# Mutating a minibinder against a bacterial VOC domain-containing protein

The target, a bacterial VOC domain-containing protein: MHNQMQKILRSRDRKEQETRMSWGLISAMGHIGIQTTKLEESVFDATRILGLRETERTADTVYLAAGNVHHELVYVESDVDGVDSFGLVARDGDALRTIRKRVEDENFRIVSEKPRGAGIEDGFSFVGPEGFVFEIYVGMQENQAPQLSFGPDRYGHINFHPRDVGGMMRFLHRVLDFRLSDVIGDDFAYFMRCNPDHHGIALVRGEGTLHHHAWQTQSIADLGKLGDRLNKLGRDLIWGPVRHGAGHNIAAYFVETSGAVVELYTDLEQIYDDARPPVVWGEDENWYNMWGQYRPLDFRQHGLAPVDLRSVSAARR

The starting minibinder, 63 residues long: MKFSVTDFFKDLNKLLKEGKLTLEEARKLYKEHEPDAEKEGYEGAYEVVLDSFEDQIKKLRKE

A model of the two together, with the target as the first chain:
């Protein structure tokens, strides 16, 4: 029953995403790529702590997924720790071509005219604002690996901290058709969606780093079990469980080996009205915590910079 | 004097919900405050938020 229910819910989500796709170019957050100096420790955290499955391994790359797609997290072995790329699923081939033209019209540097690794039929990658690489694609293969008894349902969103947060928000809107869900303060933070999920991308003004990548789970109990797994290893949640005001998700957070924060969450707000105006928060309102005033003092100090472009391969091995 | 983009957007959202804002009134209000947003470095956010409110205004007028 649980597996059958999960298939039904995923089928319904696809139908709703197809309806939403009439207004935008990106249908889903696809995957995140991270370069790591400690590959096996990174894979341990992703599998034994977070609960992803390794779907493929090549000479320098490990592919991982929560769901039935080939990958949602990619670790690339490297002599640096940093963000390799953000993967985004184009609605279809026409959307892919439209984005490609906009990228060229805006003079963004192309990294590759084709997928850089395994599991993807068609796509391209480019250097976006502040050195973050974006991969835009269609046609990811499915994996047949059995679902684990624990772990998230899917990859959901990223939170990153551009230096020019307004400029990044404008880029996501104008080039990729993201829409605003929530606005925090005066050019401080923006939550942006490409489908009914409240956000696929959260932006907070900062120093040009990825802060976290986030994974959907079914219940708050799973957040407690995440804490249990970390504690057995002498590690901690750095925040959570917490109910966020912006997005309504209940979330818990830990720091993985490469230095990114990982969020496990449930109960994210779904926005089916394409015309919903952004919710506006003052910076000192409860957009961050609906269960009190607590915010970890050093939460925003974690994160990964984008890797130097010399370290970005046009083809992964 | 301190122009707050946040307070301005909250006021506009309230007017939309109350049905007290037309598309032309919204454009006029945004146009009047565009120099303030530009001076404070908010012009990118201002433009995208305007797009969002225009979509809502069009929906309200069709209803």
């Amino acid at each position: 029953m649980h597996n059958q229910m999960q298939k039904i819910l995923r089928s319904r989500d696809r139908k709703e995403q197809e309806t939403r796709m009439s207004w935008g170019l990106i249908s889903a957050m696809g995957h995140i790529g991270i370069q790591t100096t400690k590959l096996e420790e990174s894979v341990f955290d992703a599998t034994r702590i977070l609960g992803l499955r390794e779907t493929e391994r090549t000479a320098d790359t490990v592919y991982l997924a929560a769901g039935n797609v080939h990958h949602e997290l990619v670790y690339v072995e490297s002599d640096v720790d940093g963000v390799d790329s953000f993967g985004l699923v184009a609605r279809d081939g026409d959307a892919l071509r439209t984005i490609r033209k906009r990228v060229e019209d805006e003079n963004f540097r192309i990294v590759s005219e084709k997928p850089r690794g395994a599991g993807i039929e068609d796509g391209f990658s480019f250097v976006g604002p502040e050195g973050f690489v974006f991969e835009i694609y269609v046609g990811m293969q499915e994996n047949q690996a059995p679902q684990l008894s624990f772990g998230p349902d899917r990859y959901g969103h990223i939170n990153f901290h551009p230096r020019d947060v307004g400029g990044m928000m404008r880029f996501l809107h104008r080039v990729l058709d993201f829409r605003l869900s929530d606005v925090i303060g005066d050019d401080f933070a923006y939550f942006m969606r490409c489908n009914p999920d409240h956000h696929g991308i959260a932006l907070v003004r900062g120093e040009g780093t990825l802060h976290h990548h986030a994974w959907q789970t079914q219940s708050i109990a799973d957040l407690g079990k995440l804490g249990d797994r970390l504690n057995k290893l002498g590690r901690d949640l750095i925040w959570g469980p917490v109910r966020h005001g912006a997005g309504h998700n209940i979330a818990a957070y830990f720091v993985e080996t490469s230095g990114a924060v990982v969020e496990l969450y449930t109960d994210l707000e779904q926005i089916y009205d394409d015309a919903r105006p952004p919710v506006v928060w003052g910076e000192d309102e409860n957009w961050y915590n609906m269960w009190g005033q607590y915010r970890p003092l050093d939460f925003r100090q974690h994160g990964l910079a984008p890797v130097d472009l010399r370290s970005v391969s046009a083809a992964r091995r | 004097m301190k122009f707050s983009v946040t307070d301005f957007f909250k006021d506009l959202n309230k007017l939309l919900k109350e049905g007290k804002l037309t598309l032309e009134e919204a454009r006029k209000l945004y146009k009047e405050h565009e120099p303030d947003a530009e001076k404070e470095g908010y012009e990118g956010a201002y433009e995208v938020v305007l797009d969002s409110f225009e979509d809502q205004i069009k929906k309200l007028r069709k209803e």

The site on the target spans a helix (G166 to R174), strand residues including L180 and Y190, an acidic loop (G185 to D187) and a stretch from D273 to E285. The binder faces it with helices 1 and 3. Below, positions up to 63 are the binder's, and higher numbers are the target's. All structures and outcomes here come from computation, with nothing measured in a lab.

## K10V+V48N

What if K10, which lies against V280 and W281 and pairs with E285, becomes valine, while V48, nestled among M169, H173 and L180, becomes asparagine?

The pair is predicted to diminish binding, and the model cannot place the binder reliably. Removing a salt bridge and putting an amide in a greasy patch could both contribute.

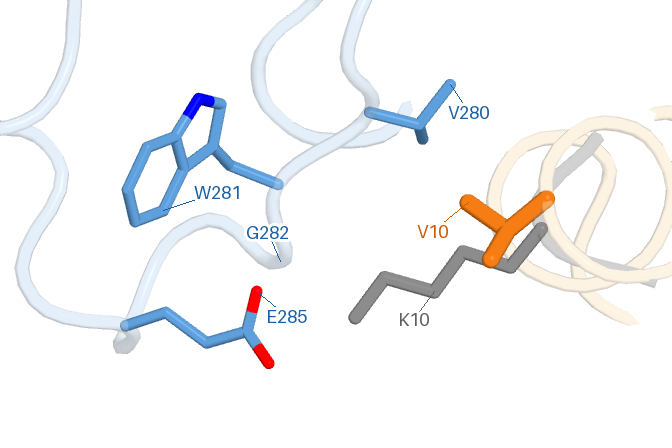
K10V overlaid on the lead's pose near V280, W281 and E285, with the old side chain gray, the new one orange and target residues blue. The close-ups each come from a single predicted structure, whose polar contacts are dashed; only those that persist from model to model count as bonds in the text.

## F9W+V48A

How about enlarging F9, which rests on V280, and shrinking V48 beside M169 and L180?

This is a predicted loss, with no dependable bound structure. Tryptophan may crowd its surroundings, or alanine may leave a gap.

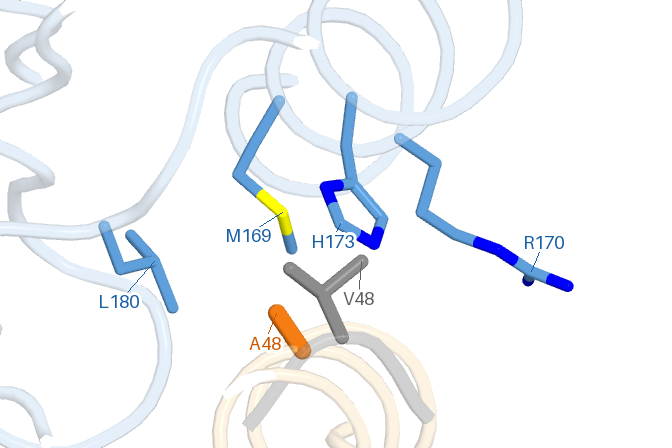
V48A beside target M169, R170, H173 and L180.

## K10I+Q56M

Can hydrophobic residues replace K10, the partner of E285, and Q56, which leans on P277 from helix 3?

By the model, this candidate is less likely to bind, and its placement is uncertain. The missing lysine charge is again a suspect, though neither mutation is tested alone.

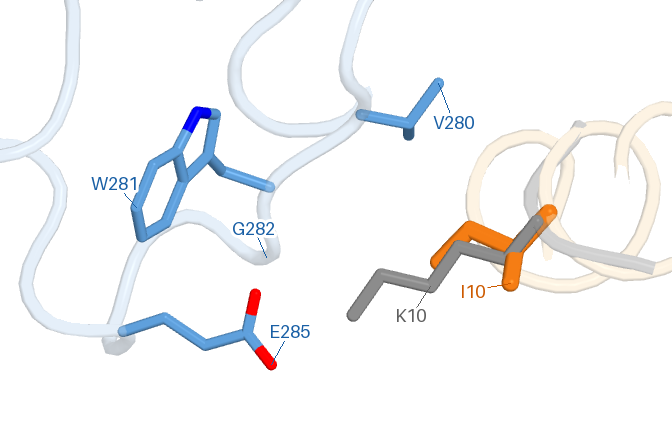
K10I overlaid on the lead's pose near target V280, W281 and E285.

## G44N

What happens when G44, which only grazes M169 and R170 from helix 3, acquires an amide side chain?

The mutation is predicted to diminish binding. No reliable complex emerges, so contacts cannot tell us why.

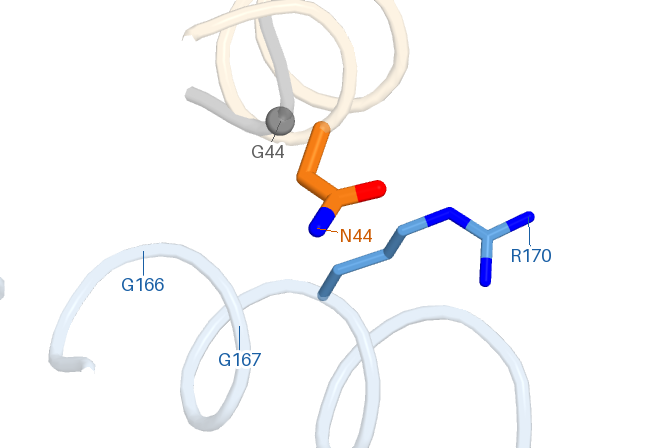
G44N beside target G166, G167 and R170.

## Y42N+G44I+D51L

Along helix 3, Y42 lies against D186 and D187, G44 brushes M169 and R170, and D51 just reaches H173. What does changing all three do?

It brings a predicted loss and leaves the binding arrangement unresolved. Any of the three could be responsible.

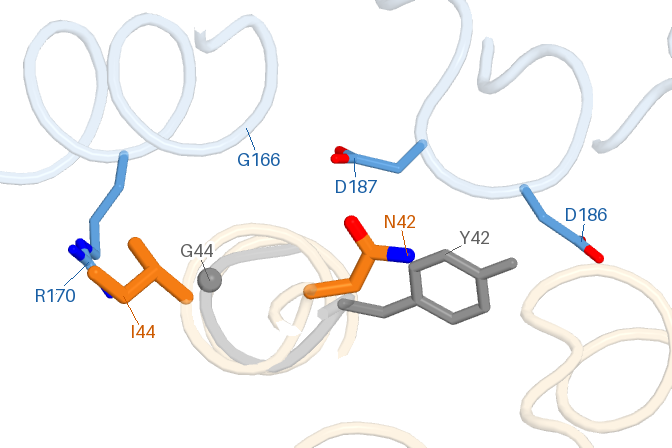
G44I and Y42N overlaid on the lead's pose near target G166, R170, D186 and D187.

## Y42L+A45Q

What if Y42, against D186 and D187, becomes leucine, while A45, against Y190, becomes glutamine?

The result is a large predicted gain, and this candidate becomes the current lead. L42 still touches D186. Q45 hydrogen bonds to Y190 and to the backbone of G185 and D187, while binder S4 gains a hydrogen bond to D186. Glutamine's reach and polar tip plausibly anchor the loop as alanine cannot, though the two mutations share the credit.

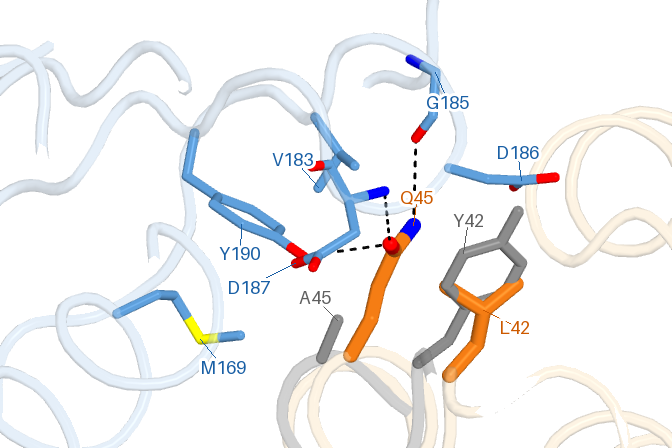
A45Q and Y42L with target G185, D186, D187 and Y190.

## K10M+V48F

How does the lead respond to methionine at K10, beside V280 and E285, plus phenylalanine at V48, beside M169, H173 and L180?

It becomes far less likely to bind, by the model, which finds no convincing fit. Methionine cannot form the salt bridge, and the ring may be too bulky for valine's spot.

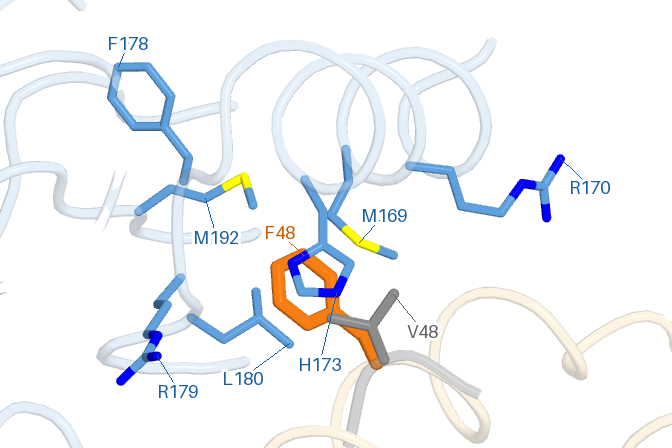
V48F overlaid on the lead's pose among target M169, H173, F178 and L180.

## D55E

D55 on helix 3 forms a salt bridge with R179. Does a longer acid matter?

It does: this is a predicted loss. E55 keeps the bridge, but helix 1 loses contacts, from S4 to D186, T6 to V280 and F9 to P278. The extra length may subtly alter how the binder sits.

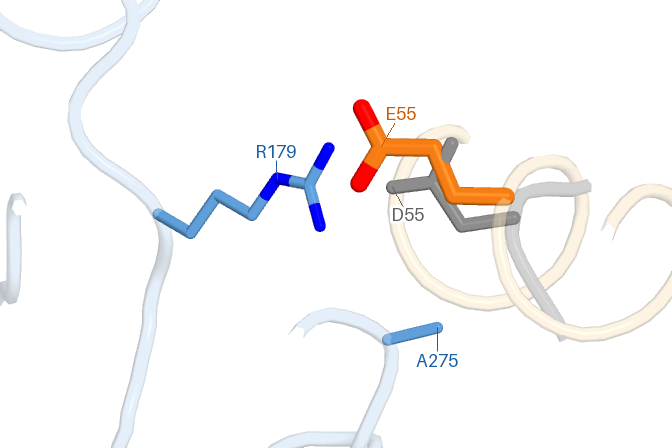
D55E with target R179 and A275.

## V49G

In the current lead, V49 only skims L180. What happens without its side chain?

Removing it is predicted to diminish binding. G49 makes no lasting target contact, and glycine's flexibility probably destabilizes helix 3.

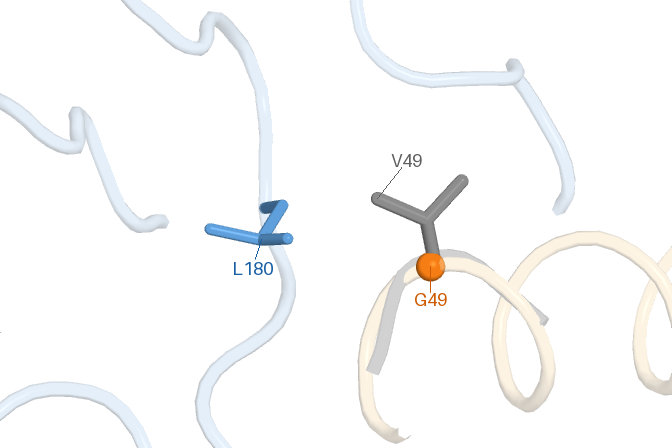
V49G beside target L180.

## G44N+L50M+D55E

G44 lightly touches M169 and R170, L50 has no regular target contact, and D55 pairs with R179. How do they fare when mutated together?

The candidate is more likely to bind, by the model, and takes over as the current lead. N44 settles against G166 and R170, M50 stays off the target, and E55 only grazes R179 and A275. Elsewhere, binder N13 hydrogen bonds to the backbone of P278, and L16 meets P277.

G44N and D55E are each a predicted loss alone on earlier leads, so their effects may depend on context. The contacts do not single out a cause.

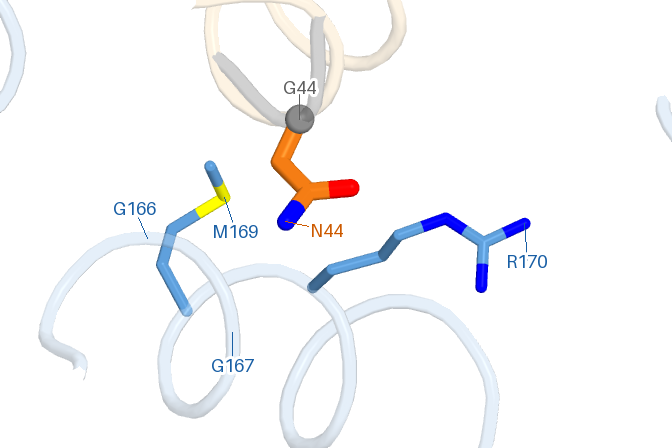
G44N near target G166, M169 and R170, with the previous binder overlaid on the new pose.

## F9A

What comes of trimming F9, whose ring rests on V280 from helix 1, to alanine?

A predicted gain follows, and F9A joins the current lead. A9 hardly reaches V280, but S4 and the backbone of V5 regain hydrogen bonds to D186, although a few other contacts go. Removing the ring may let the start of helix 1 sit more comfortably on the acidic loop.

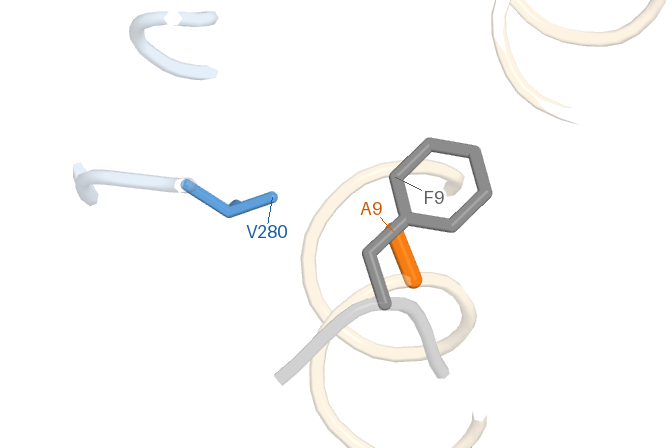
F9A beside target V280.

## T6I+K59E

T6 hydrogen bonds to D186, and K59 forms salt bridges with D273 and D274. What if the first turns hydrophobic and the second acidic?

Together they are predicted to diminish binding, and the binder shifts. I6 touches V183 and keeps the backbone hydrogen bond to D186, but has no hydroxyl to offer. E59 sits near the similarly charged D274. Both the lost bond and repulsion are plausible costs.

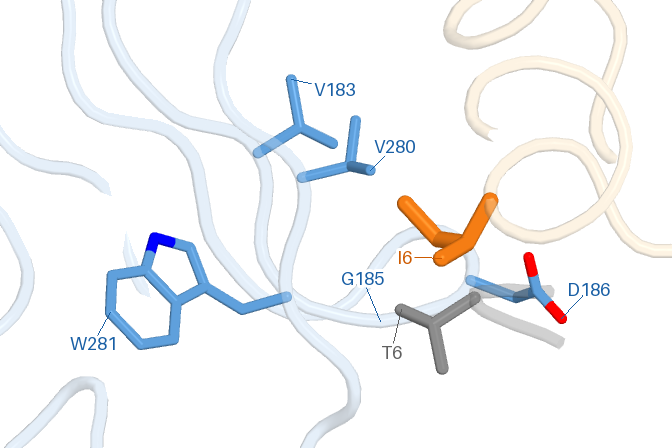
T6I with target V183, G185, D186 and V280.

## V48Y

How does tyrosine do in place of V48, amid M169, R170, H173 and L180?

The predicted loss is large. Y48 reaches R179 and P278 and hydrogen bonds to the backbone of L180, yet the binder moves, separating N13 from P278 and L16 from P277. The ring seems to win local contacts at the expense of the overall fit.

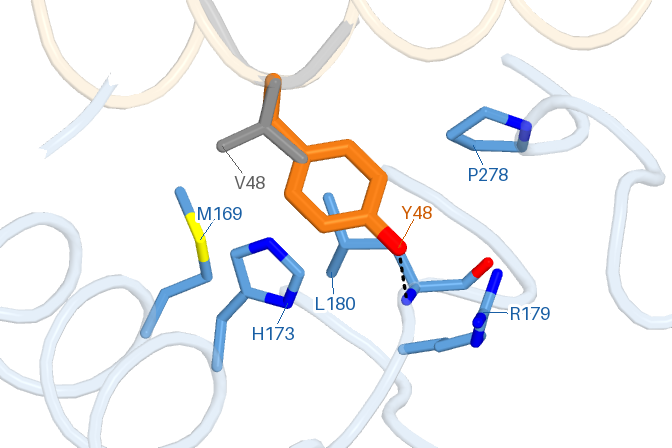
V48Y near target M169, H173, R179, L180 and P278, with the previous binder overlaid on the new pose.

## S4A

S4, in the loop before helix 1, hydrogen bonds to D186. How much does its hydroxyl count?

Predicted binding is essentially unchanged, and the current lead keeps serine. A4 scarcely touches D186, and V5 and T6 lose their hydrogen bonds to it. A new salt bridge from binder K2 to D186 may compensate.

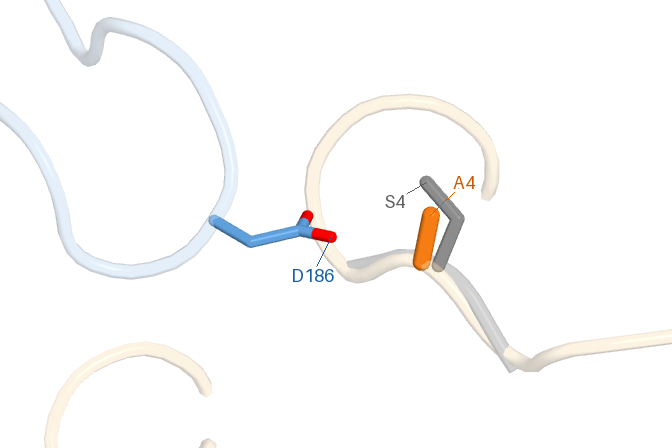
S4A beside target D186, with the previous binder overlaid on the new pose.

## S4N+L16V+N44V

What about replacing S4 at D186, L16 at P277, and N44 at G166 and R170 all at once?

The model rates this candidate less likely to bind. V44 keeps the same neighbors, but N4 and V16 both lose their hold on the target, and the backbone hydrogen bonds from V5 and T6 to D186 disappear. Those losses may explain the result.

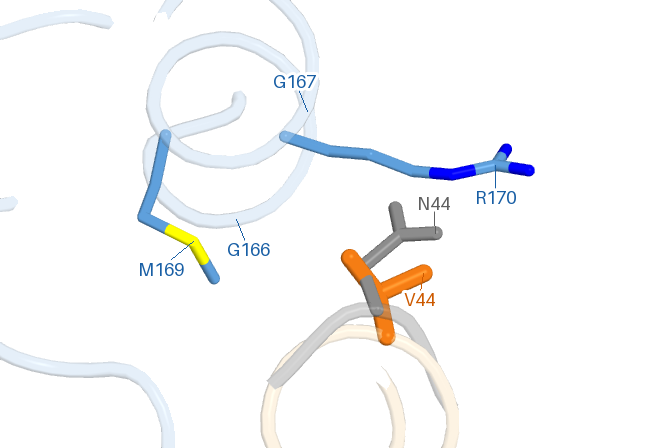
N44V with target G166, G167, M169 and R170.

## F9A+Y42L+G44N+A45Q+L50M+D55E

The best design of the series carries these six mutations and is, by the model, far more likely to bind than the start.

Its sequence: MKFSVTDFAKDLNKLLKEGKLTLEEARKLYKEHEPDAEKEGLENQYEVVMDSFEEQIKKLRKE

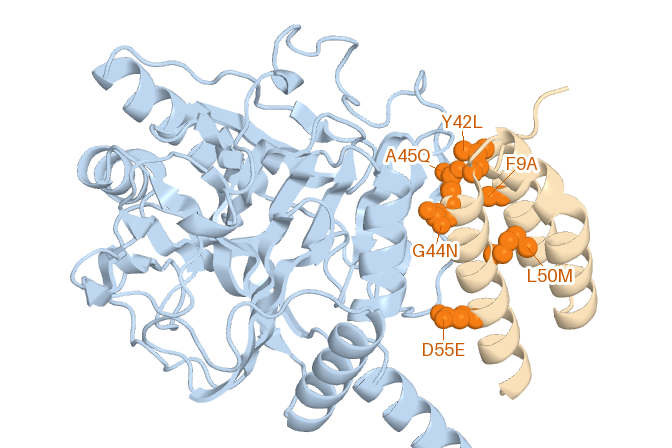
The final complex, with the target pale blue, the binder pale orange and side chains that differ from the start as orange spheres.

What does this target want from a binder? At its acidic loop, the predictions favor hydrogen bonding partners: T6 and the nearby backbone for D186, and Q45, introduced alongside L42, for the loop backbone and Y190. Position 4 tolerates alanine, and position 9 does better with alanine than phenylalanine.

Against M169, H173 and L180, they favor a compact hydrophobic residue, V48. Binder L16, F53 and Q56 cover P277, while N13 bonds to the backbone of P278. Complementary charges complete the interface: K10 with E285, E47 with R170 and R174, D51 with R174, and K59 with D273 and D274.

The predictions argue against aromatic rings at 48 and glycine at 49. Candidates that remove the positive charge at 10 or reverse it at 59 also fare worse, although each carries another mutation too.